Engineer: The target is the archaeal ribonuclease VapC: MTVPDRVVFDAEPLIAHADDEPGSAAVEEYLDAVAAGGARGYLSRVNRTEVRYAIARKYDRDTADEYLGWLTALGVESVDVEETWFEASEHVLAHNPALGDAFALATADRAGATLLVGGDDDYDAVESVPIERFRDGSA

The starting nanobody, numbered sequentially, is: QVQLVESGGGLVQSGDSLRLSCTASGRLRMFSLVGWYRQAPGKRRELVADINVLGDINYADSVKGRFTISRDNTKDTVYLQMNSLKPEDTAVYYCNAQRYPKGEDYWGKGTQVTVSS

Computed backbone of the complex, before any changes:
Amino acid sequence: MTVPDRVVFDAEPLIAHADDEPGSAAVEEYLDAVAAGGARGYLSRVNRTEVRYAIARKYDRDTADEYLGWLTALGVESVDVEETWFEASEHVLAHNPALGDAFALATADRAGATLLVGGDDDYDAVESVPIERFRDGSA
Amino acid sequence: QVQLVESGGGLVQSGDSLRLSCTASGRLRMFSLVGWYRQAPGKRRELVADINVLGDINYADSVKGRFTISRDNTKDTVYLQMNSLKPEDTAVYYCNAQRYPKGEDYWGKGTQVTVSS
Repeated sequence: MTVPDRVVFDAEPLIAHADDEPGSAAVEEYLDAVAAGGARGYLSRVNRTEVRYAIARKYDRDTADEYLGWLTALGVESVDVEETWFEASEHVLAHNPALGDAFALATADRAGATLLVGGDDDYDAVESVPIERFRDGSA
Repeated sequence: QVQLVESGGGLVQSGDSLRLSCTASGRLRMFSLVGWYRQAPGKRRELVADINVLGDINYADSVKGRFTISRDNTKDTVYLQMNSLKPEDTAVYYCNAQRYPKGEDYWGKGTQVTVSS
């Protein structure tokens, strides 16, 4: 598998990875490339928020904070709302995605990055951002 | 298919020091928790020390003040500095690593440490 030079992680791939769901190994290939310095990884603060509460609900706050700290230690860069809110609003107007998805798209726009998403997400109509899926839509 | 290779074990006398190394075939940063366990003959494998990606360290009470764990991500190696060794420290020492996400642990083959009185 060829990992793009720049990748933005949607929340779903990271949550699936933390829970060892189907496709976890594929997500790990992107994370390994970031750790190696072969790719630059980004995560919107909005999607980081989603990852935190999803993991905290399933496990606990300490587990969620360890996972997020691990992402930072690997070199995944956080991208704040102030940098992306306008572009996110444009994605909502154009495609009507969930707000977290809109921020993921806006982050990919600003970083010139490919967005890594789940198999069932509303990205099928999005053409402005390169999209890669970590698993198919089945299951 | 990550391999963990321990080195630095041996036969020493009580009071001596020894430094164990564990080198990962993959990137050490990909593991959320790495550490050392030991198993003496007829006993259960027990935690000696571990260190997470954030630098938080835990030691077994029996080794506090004598043993120091550290990690060097640039060399993909975790170390255990063992000072003031006692015969009770005699065991096979195993490197252990836990990947994120949760899942199976990875174990080295172990290195023998023998402390004669």

Analyst: Every structure and outcome here is a computed prediction, and no binding has been measured.

Engineer: With R27H and R29Y in CDR1, is the binder predicted to attach better?

Analyst: No, less well, and the mutant has no reliable pose. Binder R27 makes a salt bridge with target D32, and binder R29 hydrogen-bonds to the backbone of target A35. Losing either arginine could be responsible.

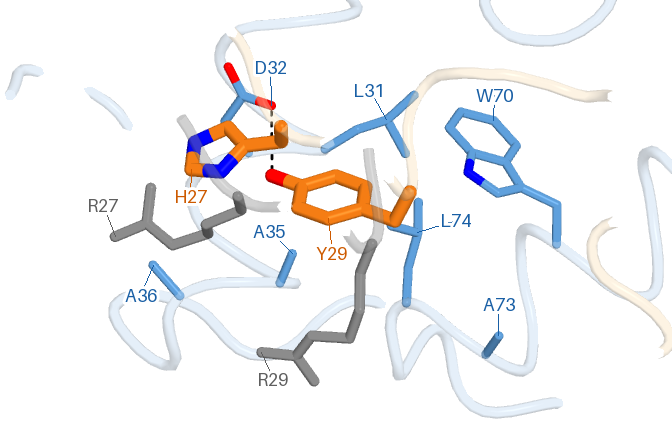
R27H and R29Y near target D32, A35 and L74, with old side chains gray, new ones orange and target residues blue. The close-ups each come from a single predicted structure, whose polar contacts are dashed; the text counts only contacts that most of the models share.

Engineer: What do M30F in CDR1 and R99N in CDR3 do to the strength of the complex?

Analyst: They are predicted to weaken it, leaving the pose uncertain. Binder M30 lies against target E28, L31, D32, W70 and L74, where a rigid ring may fit poorly. Asparagine also cannot keep binder R99's salt bridge to target E28. The effects can't be separated.

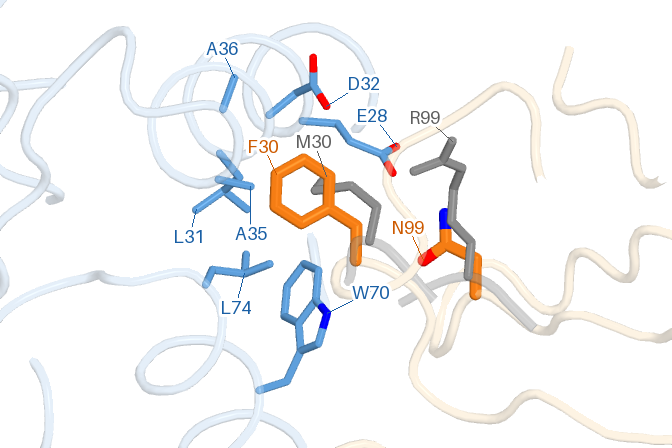
M30F and R99N laid onto the earlier pose, near target E28, L31 and W70.

Engineer: Which way does affinity move with P101I in CDR3?

Analyst: Downward, in the prediction, with no dependable pose. Binder P101 rests on target H17, A18 and D20. In this version of the loop, isoleucine may not fit, or proline's stiffness may be needed.

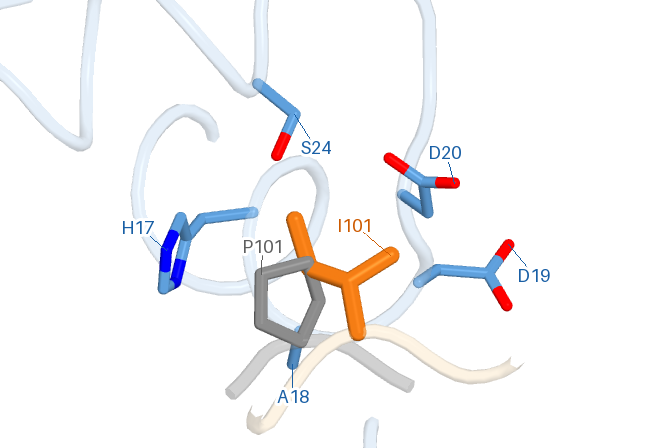
P101I laid onto the earlier pose, near target H17, A18 and D20.

Engineer: Does the binder attach better with Y100P, next door?

Analyst: Yes, it is predicted to, and this becomes the best design so far. Proline gives up tyrosine's hydrogen bonds with target H17 and T63 but still touches Y67 and W70, while binder P101 now reaches target T63. Proline restricts the backbone, so it may hold the loop in a better shape.

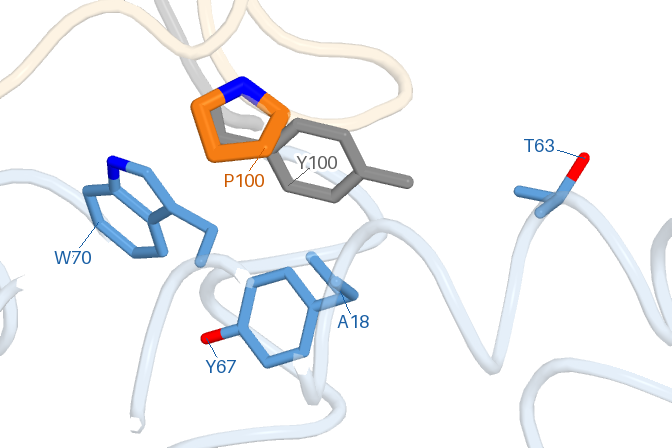
Y100P near target T63, Y67 and W70.

Engineer: What does K102R in CDR3 do to the complex?

Analyst: Nothing notable to its computed strength, so it isn't kept. Both long, positive side chains lie against target Y59.

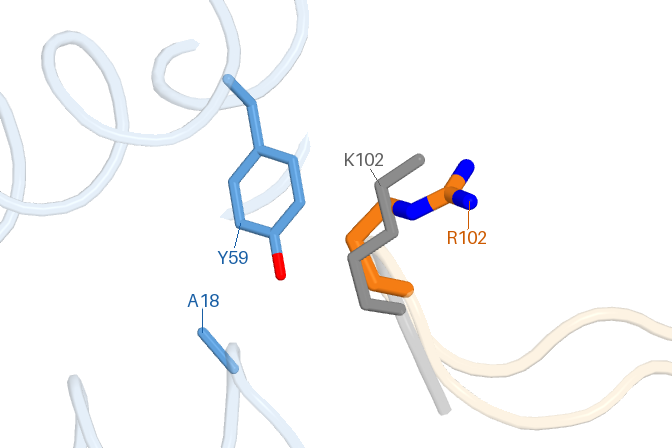
K102R near target A18 and Y59.

Engineer: Where does affinity go with R99K and P101I together?

Analyst: Predicted affinity rises, and both carry forward. Binder K99 keeps the salt bridge to target E28. Binder I101 retains proline's contacts with target A18, T63 and Y67 and adds I55 and Y59, a largely hydrophobic patch, while binder K102 gains target D19. P101I hurt earlier, so its effect seems to depend on its neighbors, perhaps P100, though R99K may contribute too.

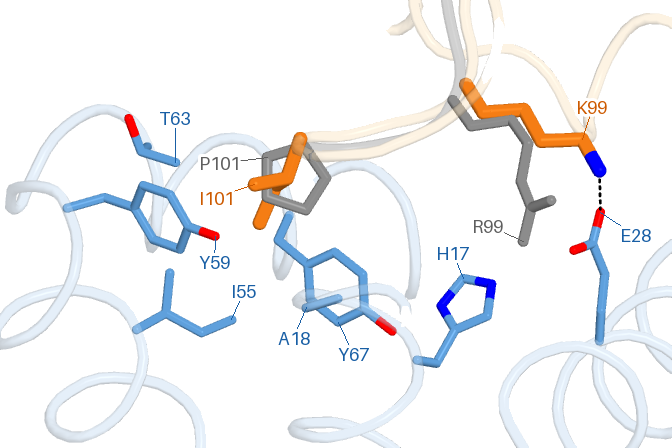
R99K and P101I near target E28, I55, Y59 and Y67.

Engineer: Is attachment better with P100V and I101E?

Analyst: No, it is predicted to be far worse, with no trustworthy pose. Valine lacks proline's backbone constraint beside target Y67 and W70, and glutamate brings a charge to the patch around target I55. Either could be costly.

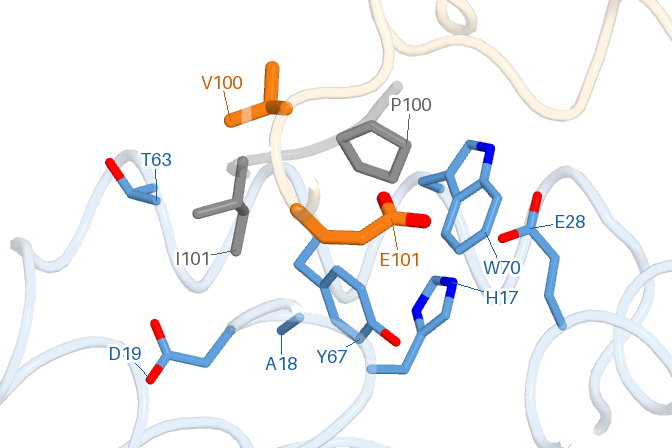
P100V and I101E laid onto the earlier pose, near target A18, Y67 and W70.

Engineer: What does K102R do to the complex now that I101 is present?

Analyst: Its predicted strength is about the same, so lysine stays. Arginine trades contacts with target D19 and Y59 for a salt bridge with D20, and binder R27 loses some contact with target D32. The gains and losses may cancel.

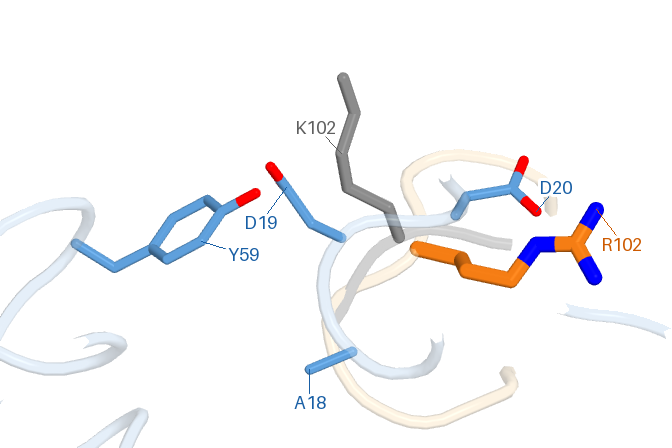
K102R near target D19, D20 and Y59.

Engineer: Which way does affinity move when K102R comes with S32P in CDR1?

Analyst: Upward, as modelled, giving a new best design so far with both changes. Binder S32 only grazes target W70, whereas proline settles against it. Binder R102 keeps lysine's contacts with target D19 and Y59, although it sits near the positive K58. Since K102R alone made little difference, S32P probably supplies the gain.

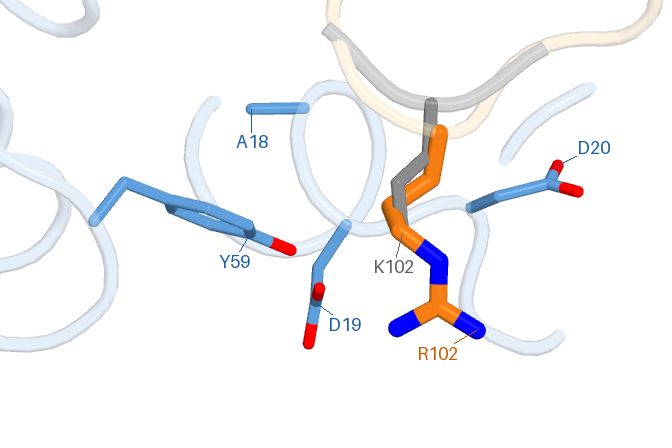
K102R near target D19, D20 and Y59.

Engineer: Does K99E help the binder attach?

Analyst: No, predicted attachment is weaker, and K99 stays. The salt bridge with target E28 gives way to neighboring negative charges, which probably repel.

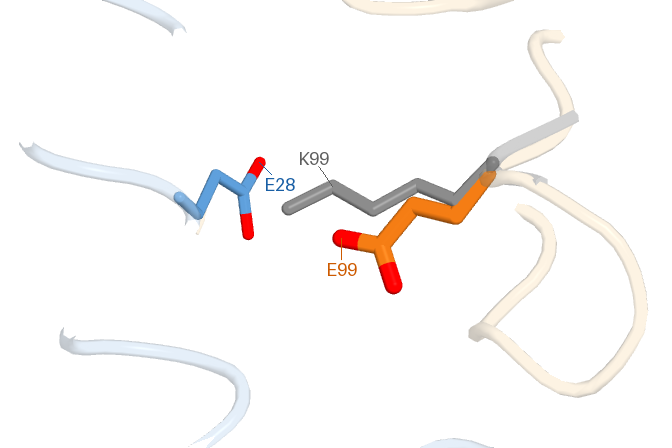
K99E near target E28.

Engineer: What do M30A and I101T do to the complex?

Analyst: They greatly weaken it in the prediction, and the pose becomes unreliable. Alanine is too short to replace methionine against target E28, L31, D32 and L74. Threonine is smaller and more polar than isoleucine against target I55, Y59 and Y67. Both probably lose packing, in unknown shares.

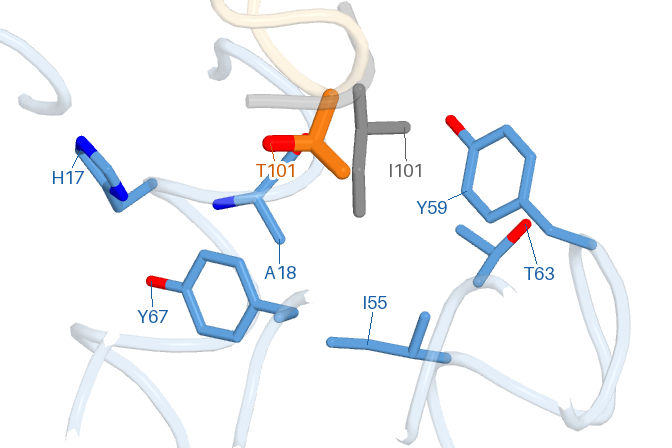
I101T laid onto the earlier pose, near target I55, Y59 and Y67.

Engineer: Where does affinity go with R102L?

Analyst: Sharply downward, by prediction, so R102 stays. Leucine still touches target D19 and Y59 and removes the like charge near K58, so the contacts alone don't explain it. Since lysine and arginine both serve here, a positive charge near target D19 and D20 may be what matters.

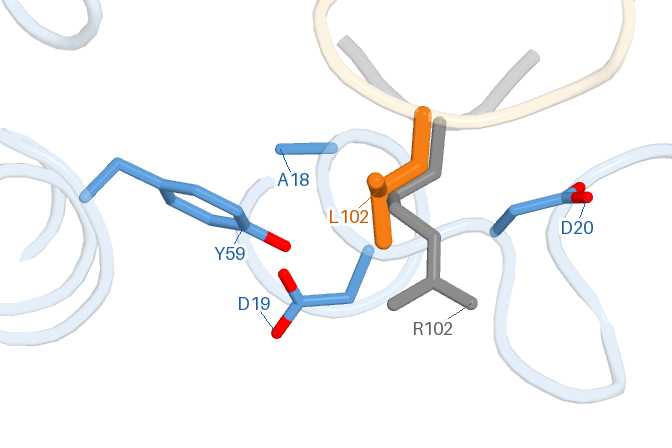
R102L near target D19, D20 and Y59.

Engineer: Does the binder attach better with R29L in CDR1?

Analyst: Yes, it is expected to, making this the best design so far. Leucine keeps the backbone hydrogen bond to target W70 and the contact with L74. It loses arginine's hydrogen bonds to the backbone of target A35, A73 and L74, and binder M30 slips off L74. Those losses don't account for a gain, but a compact hydrophobic side chain may suit L74 better than a flexible, charged one.

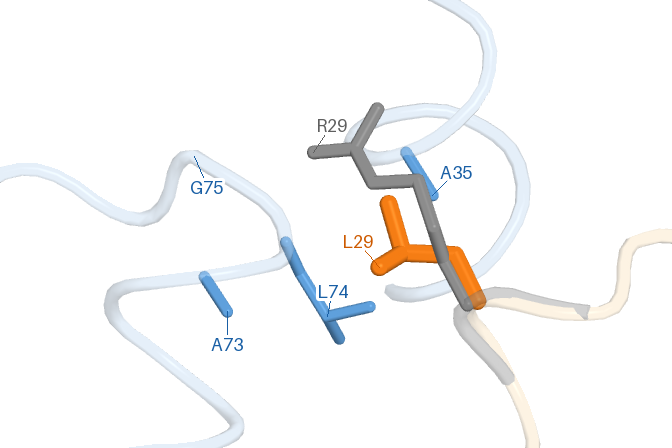
R29L near target A35, A73 and L74.

Engineer: What does F31Y in CDR1 do to the complex?

Analyst: Its modelled strength hardly changes, so F31 stays. Phenylalanine only brushes target W70, and tyrosine makes no lasting contact. Binder M30 regains target L74 without evident benefit.

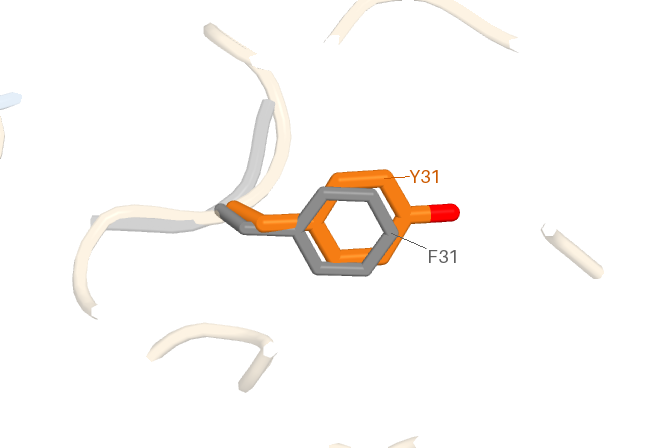
F31Y, with no target residue close enough to draw.

Engineer: Which way does affinity move with N52T in CDR2?

Analyst: Predicted affinity stays put, and the change is dropped. Neither small polar side chain consistently touches the target.

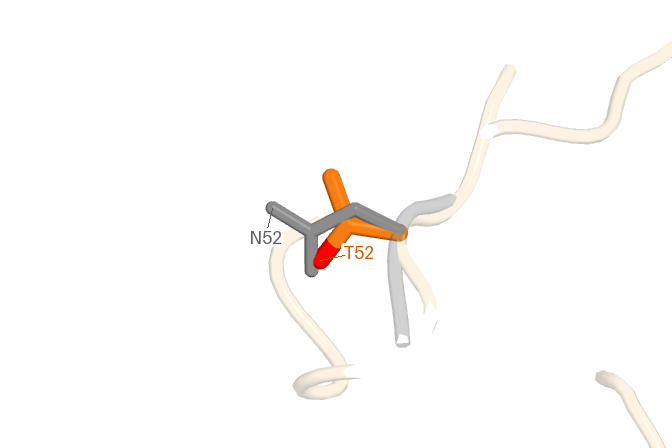
N52T, with no target residue close enough to draw.

Engineer: Is attachment better with L28I in CDR1?

Analyst: No, it is predicted to be about as before, so L28 remains. These similar hydrophobic side chains both lack a stable contact with the target.

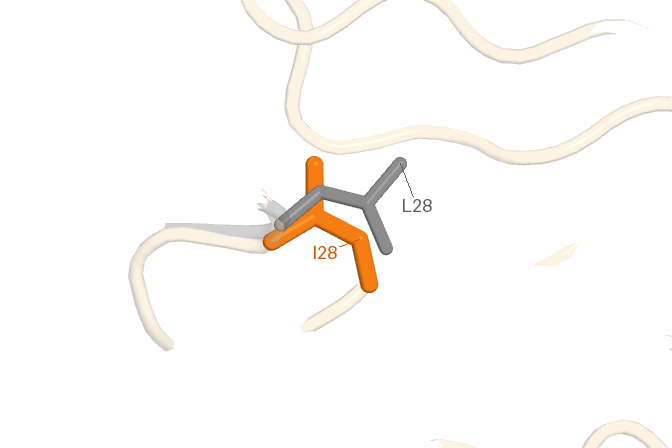
L28I, with no target residue close enough to draw.

Engineer: Which design is best overall?

Analyst: The one carrying R29L, S32P, R99K, Y100P, P101I and K102R. It is predicted to bind far better than the start, with a confidently modelled interface.

Its sequence is: QVQLVESGGGLVQSGDSLRLSCTASGRLLMFPLVGWYRQAPGKRRELVADINVLGDINYADSVKGRFTISRDNTKDTVYLQMNSLKPEDTAVYYCNAQKPIRGEDYWGKGTQVTVSS

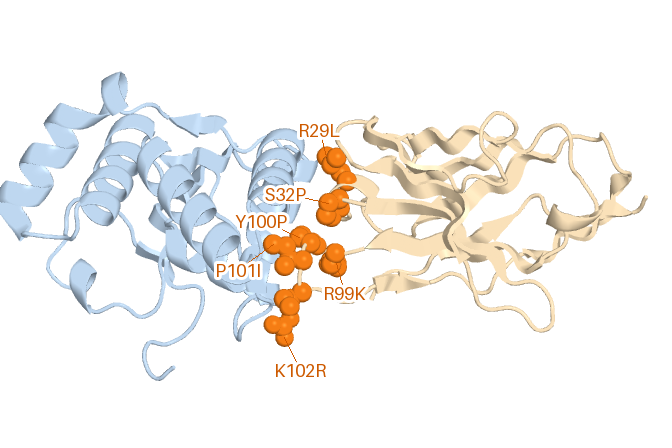
The whole final complex, target pale blue and binder pale orange, with side chains that differ from the start as orange spheres.

Engineer: What does this target want from a binder?

Analyst: The predictions favor close hydrophobic packing on its helices, flanked by positive charges. Target W70 is central, touched by binder L29, M30, P32, V53 and P100. Prolines at 32 and 100 suit that surface, as does leucine at 29 against target L74. With P100 and K99 in place, isoleucine at 101 fits among target A18, I55, Y59, T63 and Y67.

They also favor lysine or arginine at binder 99, facing target E28, and at 102, near D19. Binder R27, paired with target D32, and M30 seem worth keeping, though neither was changed alone.

Avoid a negative charge at binder 99 and leucine at 102. Polar side chains at 101 and a shorter or aromatic one at 30 also look unfavorable, though that evidence comes only from paired changes. Conservative swaps at 28, 31 and 52, which have little contact with the target, offer no predicted gain.